# Mutating a minibinder against a bacterial DUF4143 domain-containing protein

Target sequence: MGIGPNDLINDLINDLNTFGFLFKTLCIRDLRIFADSLGGEVYHYRDKDGQECYAVIHLRNGKYGLIEIKLGGDKLIEEGVKSLKAMKEKIDTSKINEPSFLMVLTGTGDFAYCRKDGVCVVPIVCLKN

Starting binder: SLLTLEEVIEEFSNLPFEFISLAQAIAGGDDELLDEARRVLRRMRRVYRRYFEEGQEFAEEPDAEDARMAKEFMAKIIRSAEEVLEALEQ

Here is the predicted structure of the unmutated complex.
């Protein structure tokens, strides 16, 4: 017959994910401005499976942080946290230092906070001051 | 006060999350939530019209390509939400 409601809901979810990539692009540009003010740089990193997963911010002192960018909502934030922890576990500390921070940068929310597991959740508006 | 393009994206983006949650509940049998889903869709349309049809100024002039892409993606999301609502109403 026709496409059912659940198929159309999945299409909407896919469209929202595509919109999230635009948001990520804008956030990376803002993040680069912030990093430059600290004398650092921002890099995109992809895992060995080719998925674009996170940004890396390198600081002038040689330390670095891992950043996931998520549009918002508890589910996407939790996905970002899990991704950052998985990436941290892949780091060969015999060759490079552990990251100094893990951050989920969000498009929603009014204040930054750090979770009990040490991952900080930071709205983009908090970086512009 | 005026918003940047990023703040407009933020204001808009909360609404599809709300709409998807309502749509999933309605598909599962909670038809009483149809009016709330309609209200959320109207709010999405209002944000879109204000900034991309009625010419509301931004706090900072956005990059023209960024603004064009945001308009296109917001329009696509609104169309997809309309299709979902139409299917749920049948």
């Amino acid at each position: 017959m026709g496409i059912g409601p659940n198929d159309l809901i999945n299409d909407l979810i896919n469209d929202l994910n595509t919109f999230g990539f635009l948001f990520k692009t804008l956030c990376i540009r803002d993040l680069r401005i912030f990093a430059d003010s600290l004398g650092g740089e921002v890099y995109h990193y992809r895992d060995k499976d080719g998925q674009e997963c996170y940004a890396v911010i390198h600081l002038r002192n040689g330390k670095y942080g891992l950043i996931e960018i998520k549009l918002g909502g508890d589910k996407l934030i939790e996905e970002g946290v899990k991704s950052l922890k998985a990436m941290k576990e892949k780091i060969d500390t015999s060759k490079i230092n552990e990251p100094s921070f893990l951050m989920v940068l969000t498009g929603t929310g009014d204040f930054a906070y750090c979770r009990k597991d040490g991952v900080c959740v930071v709205p983009i508006v908090c970086l512009k001051n | 006060s005026l918003l940047t393009l990023e703040e407009v994206i933020e204001e808009f983006s909360n609404l599809p999350f709300e709409f998807i949650s309502l749509a999933q509940a309605i598909a599962g049998g909670d038809d009483e939530l149809l009016d709330e889903a309609r209200r959320v869709l109207r709010r999405m349309r209002r944000v879109y019209r204000r900034y991309f049809e009625e010419g509301q100024e931004f706090a900072e002039e956005p990059d023209a390509e960024d603004a064009r892409m945001a308009k296109e993606f917001m329009a696509k999301i609104i169309r997809s939400a309309e299709e979902v609502l139409e299917a749920l109403e049948q």

All structures and binding effects here are predictions from computer-modelled interfaces, not measurements.

## Round 1: E10S

What does E10S, in binder helix 1, do?

Result: It is predicted to improve binding and becomes the incumbent, the design to beat and build on. Glu10 lies against the target's loop residues Gly107 and Thr108. Serine loses Thr108 but hydrogen-bonds to the Gly107 backbone, suggesting that a short hydroxyl group suits this loop.

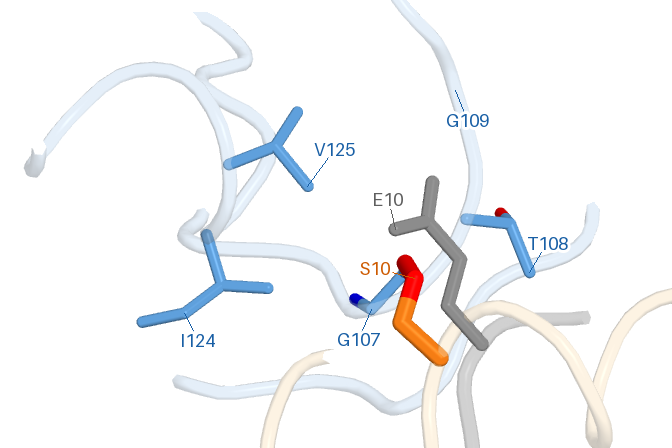
E10S beside target Gly107 and Thr108, with the old side chain gray, the new one orange and target residues blue. Throughout, dashed lines are the polar contacts of just the one model drawn; the text counts only contacts that most of the models share.

## Round 2: I9F, S10Q, M69Y

How do I9F and S10Q in helix 1 fare with M69Y in helix 3?

Result: Predicted binding is severely impaired, so the incumbent stays. Binder Ile9 nestles against target Phe19, Leu22 and Phe23, whereas phenylalanine only grazes Phe23. Gln10 loses the hydrogen bond to target Gly107, although Tyr69 gains one to the target's Phe19 backbone. The larger side chains may collectively disturb the fit.

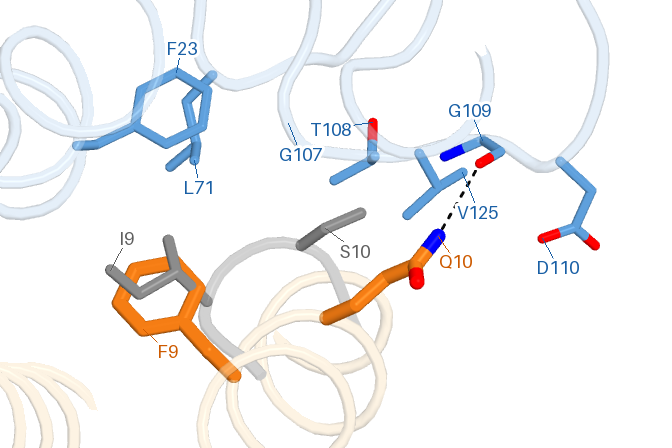
I9F and S10Q with target Phe23, Gly107 and Val125.

## Round 3: F12Y, A23S, E60R

What follows from F12Y and A23S in helix 1, plus E60R in a loop?

Result: Predicted binding is essentially unchanged, and none is kept. Binder positions 12 and 23 still touch target Phe19 and Ile9, respectively. Position 60 swaps a salt bridge with target Lys128 for one with Asp30, possibly an even trade.

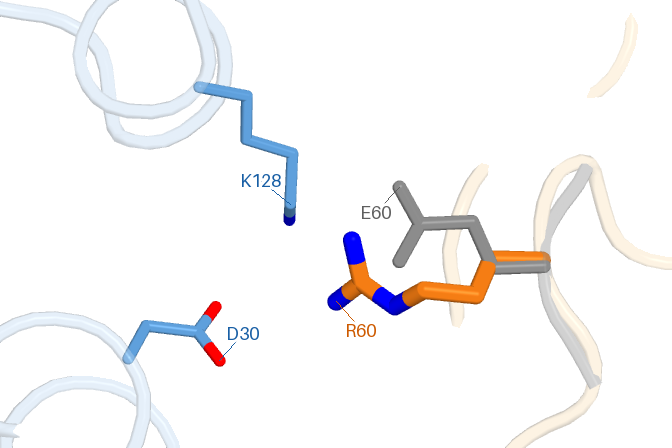
E60R with target Asp30 and Lys128, the old binder overlaid on the new pose.

## Round 4: S80R

Does S80R, in helix 3, make a difference?

Result: Modelled binding stays about level, and the incumbent remains. Ser80 touches target Leu12 and hydrogen-bonds to Asp15. Arginine keeps Leu12, reaches target Asp11 and forms a salt bridge with Asp15. Binder Ile77 loses contact with Asp15, which may offset the gain.

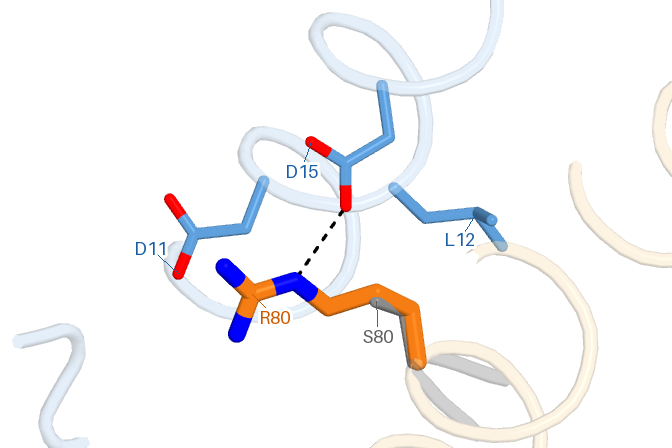
S80R with target Asp11, Leu12 and Asp15.

## Round 5: S80Y

What about S80Y at the same site?

Result: Tyrosine is predicted to impair binding greatly and is discarded. It cannot be placed reliably, so what replaces serine's contacts with target Leu12 and Asp15 is unclear. Since arginine is tolerated, the rigid ring seems a likelier problem than size alone.

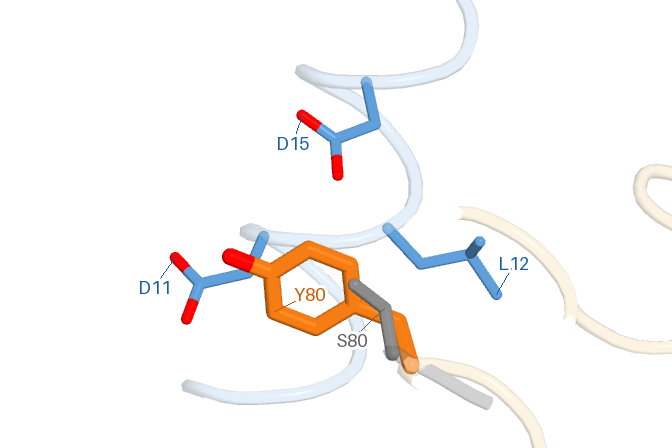
S80Y with target Asp11, Leu12 and Asp15.

## Round 6: E6S, F73L, S80R

What happens when E6S in helix 1 joins F73L and S80R in helix 3?

Result: The trio is predicted to improve binding and becomes the incumbent. Glu6 puts negative charge near target Asp30; serine hydrogen-bonds to it instead and still touches Leu26. Leu73 keeps target Phe19 and Leu22 but loses Thr18, while Arg80 again pairs with target Asp15. Binder Asn14 gains a hydrogen bond to the target's Gly109 backbone. Relief of repulsion is a plausible cause, since S80R alone changes little, but E6S and F73L are not tested separately.

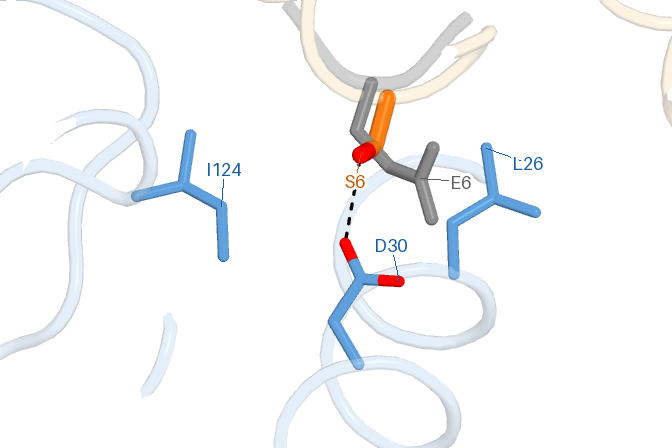
E6S with target Leu26 and Asp30.

## Round 7: P16Q, I20M, E83A

How do P16Q and I20M in helix 1 combine with E83A in helix 3?

Result: They sharply impair predicted binding and are dropped. Gln16 keeps proline's contact with target Leu16, Met20 adds Leu16 to target Leu12 and Ile13, and position 83 still skims target Leu8. These contacts do not explain the decline. Elsewhere, binder Phe17, Met69 and Ile77 lose target Gly73, Leu22 and Leu16, respectively, hinting at a wider shift.

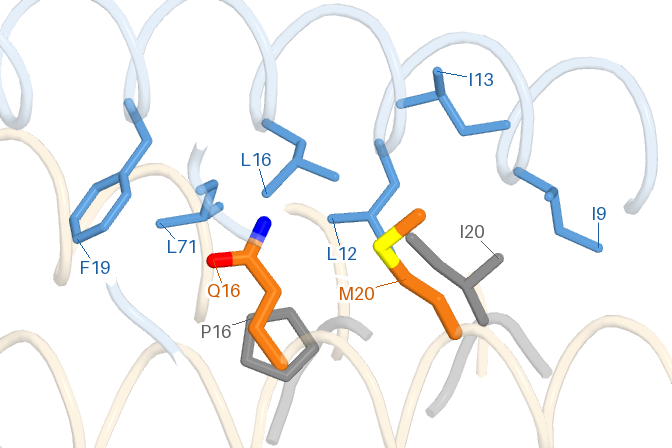
I20M and P16Q with target Leu12, Ile13 and Leu16.

## Round 8: N14V

What is the effect of N14V in helix 1?

Result: It is predicted to impair binding, so Asn14 stays. Both side chains touch target Thr108, but valine lacks the amide that hydrogen-bonds to the Gly109 backbone, probably the main cost. Binder Phe17 also loses target Gly73.

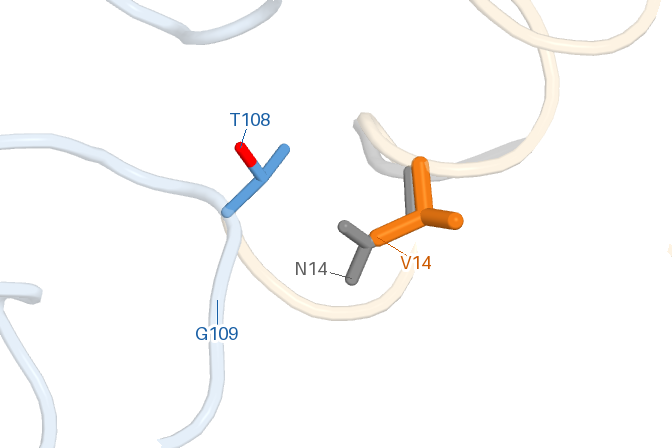
N14V with target Thr108 and Gly109.

## Round 9: A23S

What does A23S in helix 1 do alone?

Result: Computed binding hardly moves, and alanine is retained. Either residue rests against target Ile9, whose hydrocarbon side chain offers the hydroxyl no partner.

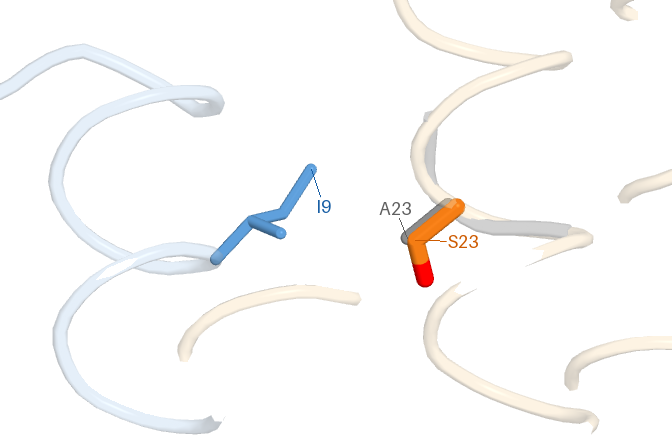
A23S with target Ile9.

## Round 10: A70N, K76Y, I77V

How does helix 3 take A70N, K76Y and I77V?

Result: The set is predicted to impair binding heavily and is rejected. In the incumbent, Ala70 brushes target Phe19 and Leu22, Lys76 forms a salt bridge with target Asp15, and Ile77 meets target Leu12, Asp15, Leu16 and Phe19. Tyrosine cannot keep that bridge, but the new residues' positions are too uncertain to assign a cause.

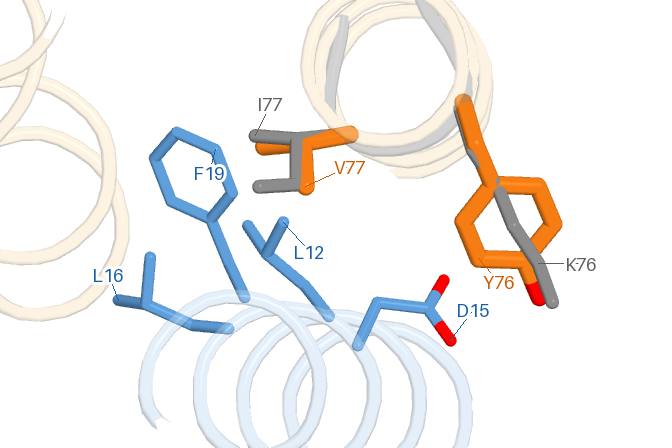
I77V and K76Y overlaid on the earlier pose, with target Asp15, Leu16 and Phe19.

## Round 11: S6K, A23R, V84F

What comes of S6K and A23R in helix 1 with V84F in helix 3?

Result: Modelled binding is impaired, and the incumbent holds. Lys6 turns the hydrogen bond with target Asp30 into a salt bridge and adds contact with Phe23, Cys27 and Ile124. Arg23 keeps target Ile9, while Phe84 trades target Leu8 for Pro5. Losses elsewhere include binder Asn14's bond to target Gly109, so the added bulk may unseat other contacts.

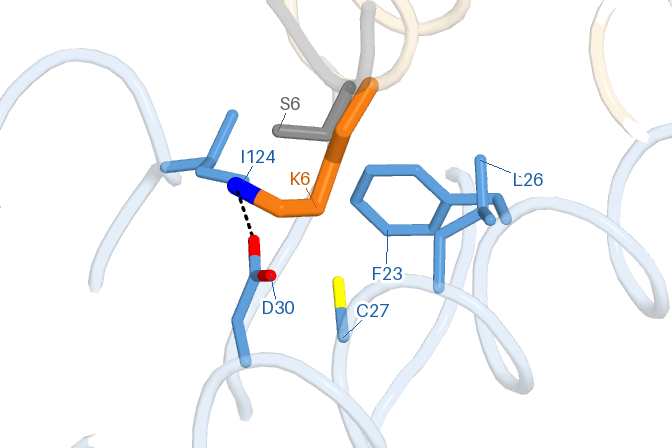
S6K with target Phe23, Cys27, Asp30 and Ile124.

## Round 12: I77N, E83A, A87R

Where do I77N, E83A and A87R, all in helix 3, lead?

Result: Predicted binding is much the same, and none carries forward. Asn77 retains only target Leu12, and Ala83 still skims target Leu8. Arg87 keeps target Pro5, adds Leu8 and hydrogen-bonds to the Ile3 backbone, while binder Arg80 gains a salt bridge with target Asp11. These gains may mask the lost hydrophobic packing.

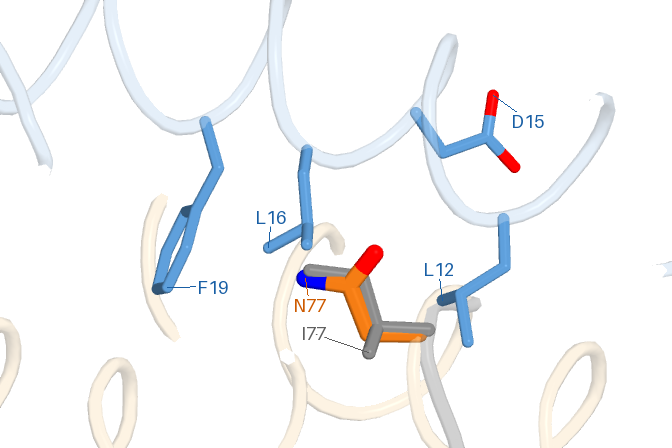
I77N with target Leu12, Asp15, Leu16 and Phe19.

## Round 13: Q24L

Does Q24L in helix 1 change anything?

Result: No real change in binding is predicted, so Gln24 remains. Leucine touches target Ile9 just as glutamine does, and its greater hydrophobicity apparently adds little.

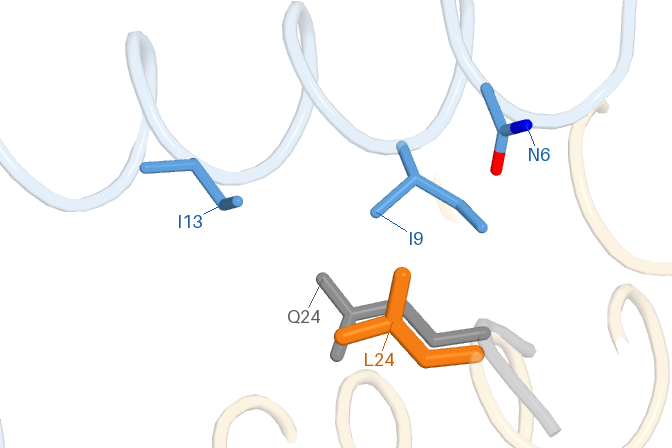
Q24L with target Asn6, Ile9 and Ile13.

## Round 14: I77L

How does I77L in helix 3 compare?

Result: Expected binding is similar, and Ile77 stays. Leucine loses target Leu12 but keeps Asp15, Leu16 and Phe19, suggesting that this patch accepts either hydrophobic shape.

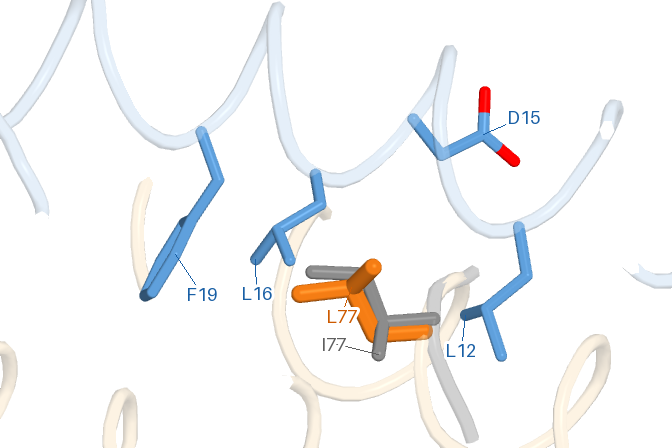
I77L with target Leu12, Asp15, Leu16 and Phe19.

## Round 15: S6A, L73M, V84I

What do S6A in helix 1 and L73M and V84I in helix 3 bring?

Result: Together they are predicted to improve binding, giving a new incumbent. Ala6 keeps target Leu26 and gives up the hydrogen bond to Asp30, which binder Thr4 now supplies. Met73 retains target Phe19 and Leu22, while Ile84 adds target Leu12 to Leu8 and Ile9. Fuller hydrophobic packing may outweigh binder Glu7's new closeness to the like-charged Asp30, though no mutation can be credited alone.

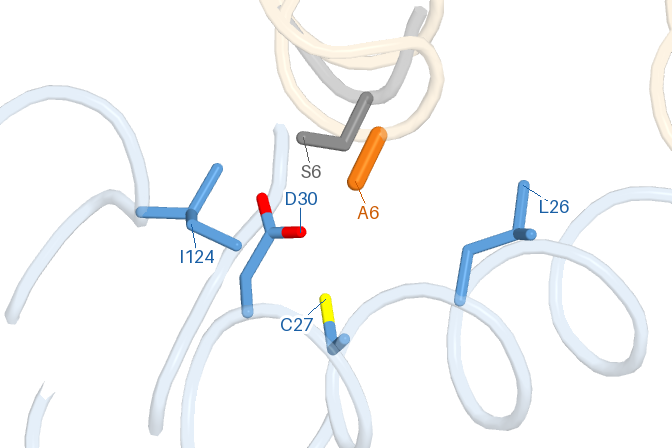
S6A with target Leu26 and Asp30.

## Round 16: S13G, S21E, A64P

How do S13G and S21E in helix 1 fare alongside A64P in helix 3?

Result: They impair predicted binding and are not adopted. Gly13 loses serine's contact with target Leu71, and binder Phe17 loses target Gly73. Positions 21 and 64 make no consistent target contact before or after. Glycine and proline may also destabilize their helices.

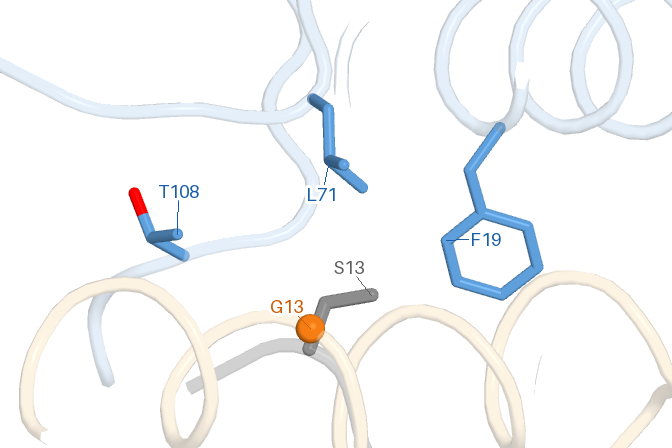
S13G with target Phe19, Leu71 and Thr108.

## The final design

The best design comes from round 15 and carries E6A, E10S, F73M, S80R and V84I. It is predicted to bind far better than the start, with a confidently modelled interface.

Final binder: SLLTLAEVISEFSNLPFEFISLAQAIAGGDDELLDEARRVLRRMRRVYRRYFEEGQEFAEEPDAEDARMAKEMMAKIIRRAEEILEALEQ

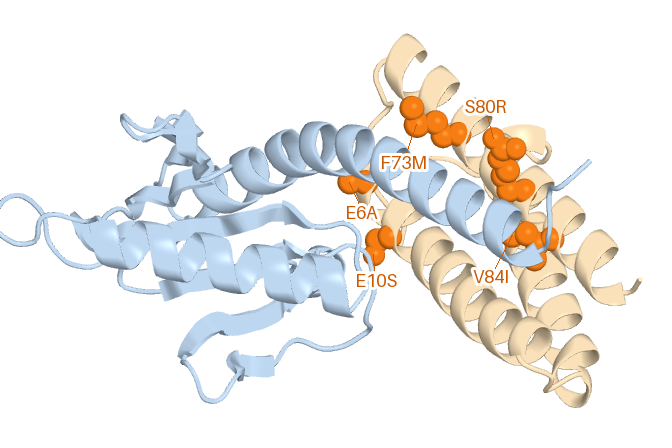
The final complex, with the target pale blue, the binder pale orange and mutated side chains as orange spheres.

## What this target wants

The predictions favor a hydrophobic face across binder helices 1 and 3. Binder Ile9, Phe12, Met73 and Ile77 surround target Phe19, while binder Ile20 and Ile84 cover the patch around target Leu12. Binder Phe17 spans target Leu16 and the Leu71 loop.

They also favor short polar residues, binder Ser10 and Asn14, that hydrogen-bond to the target backbone at Gly107 and Gly109. The better designs have a small, uncharged residue at binder position 6, near target Asp30. Binder Lys76 and Arg80 complement target Asp15, although serine serves about as well at 80.

The predictions argue against valine at 14 and tyrosine at 80. With less certainty, because the mutations come in groups, they disfavor added bulk at 9 and 10, loss of Lys76, and new glycines or prolines in the helices.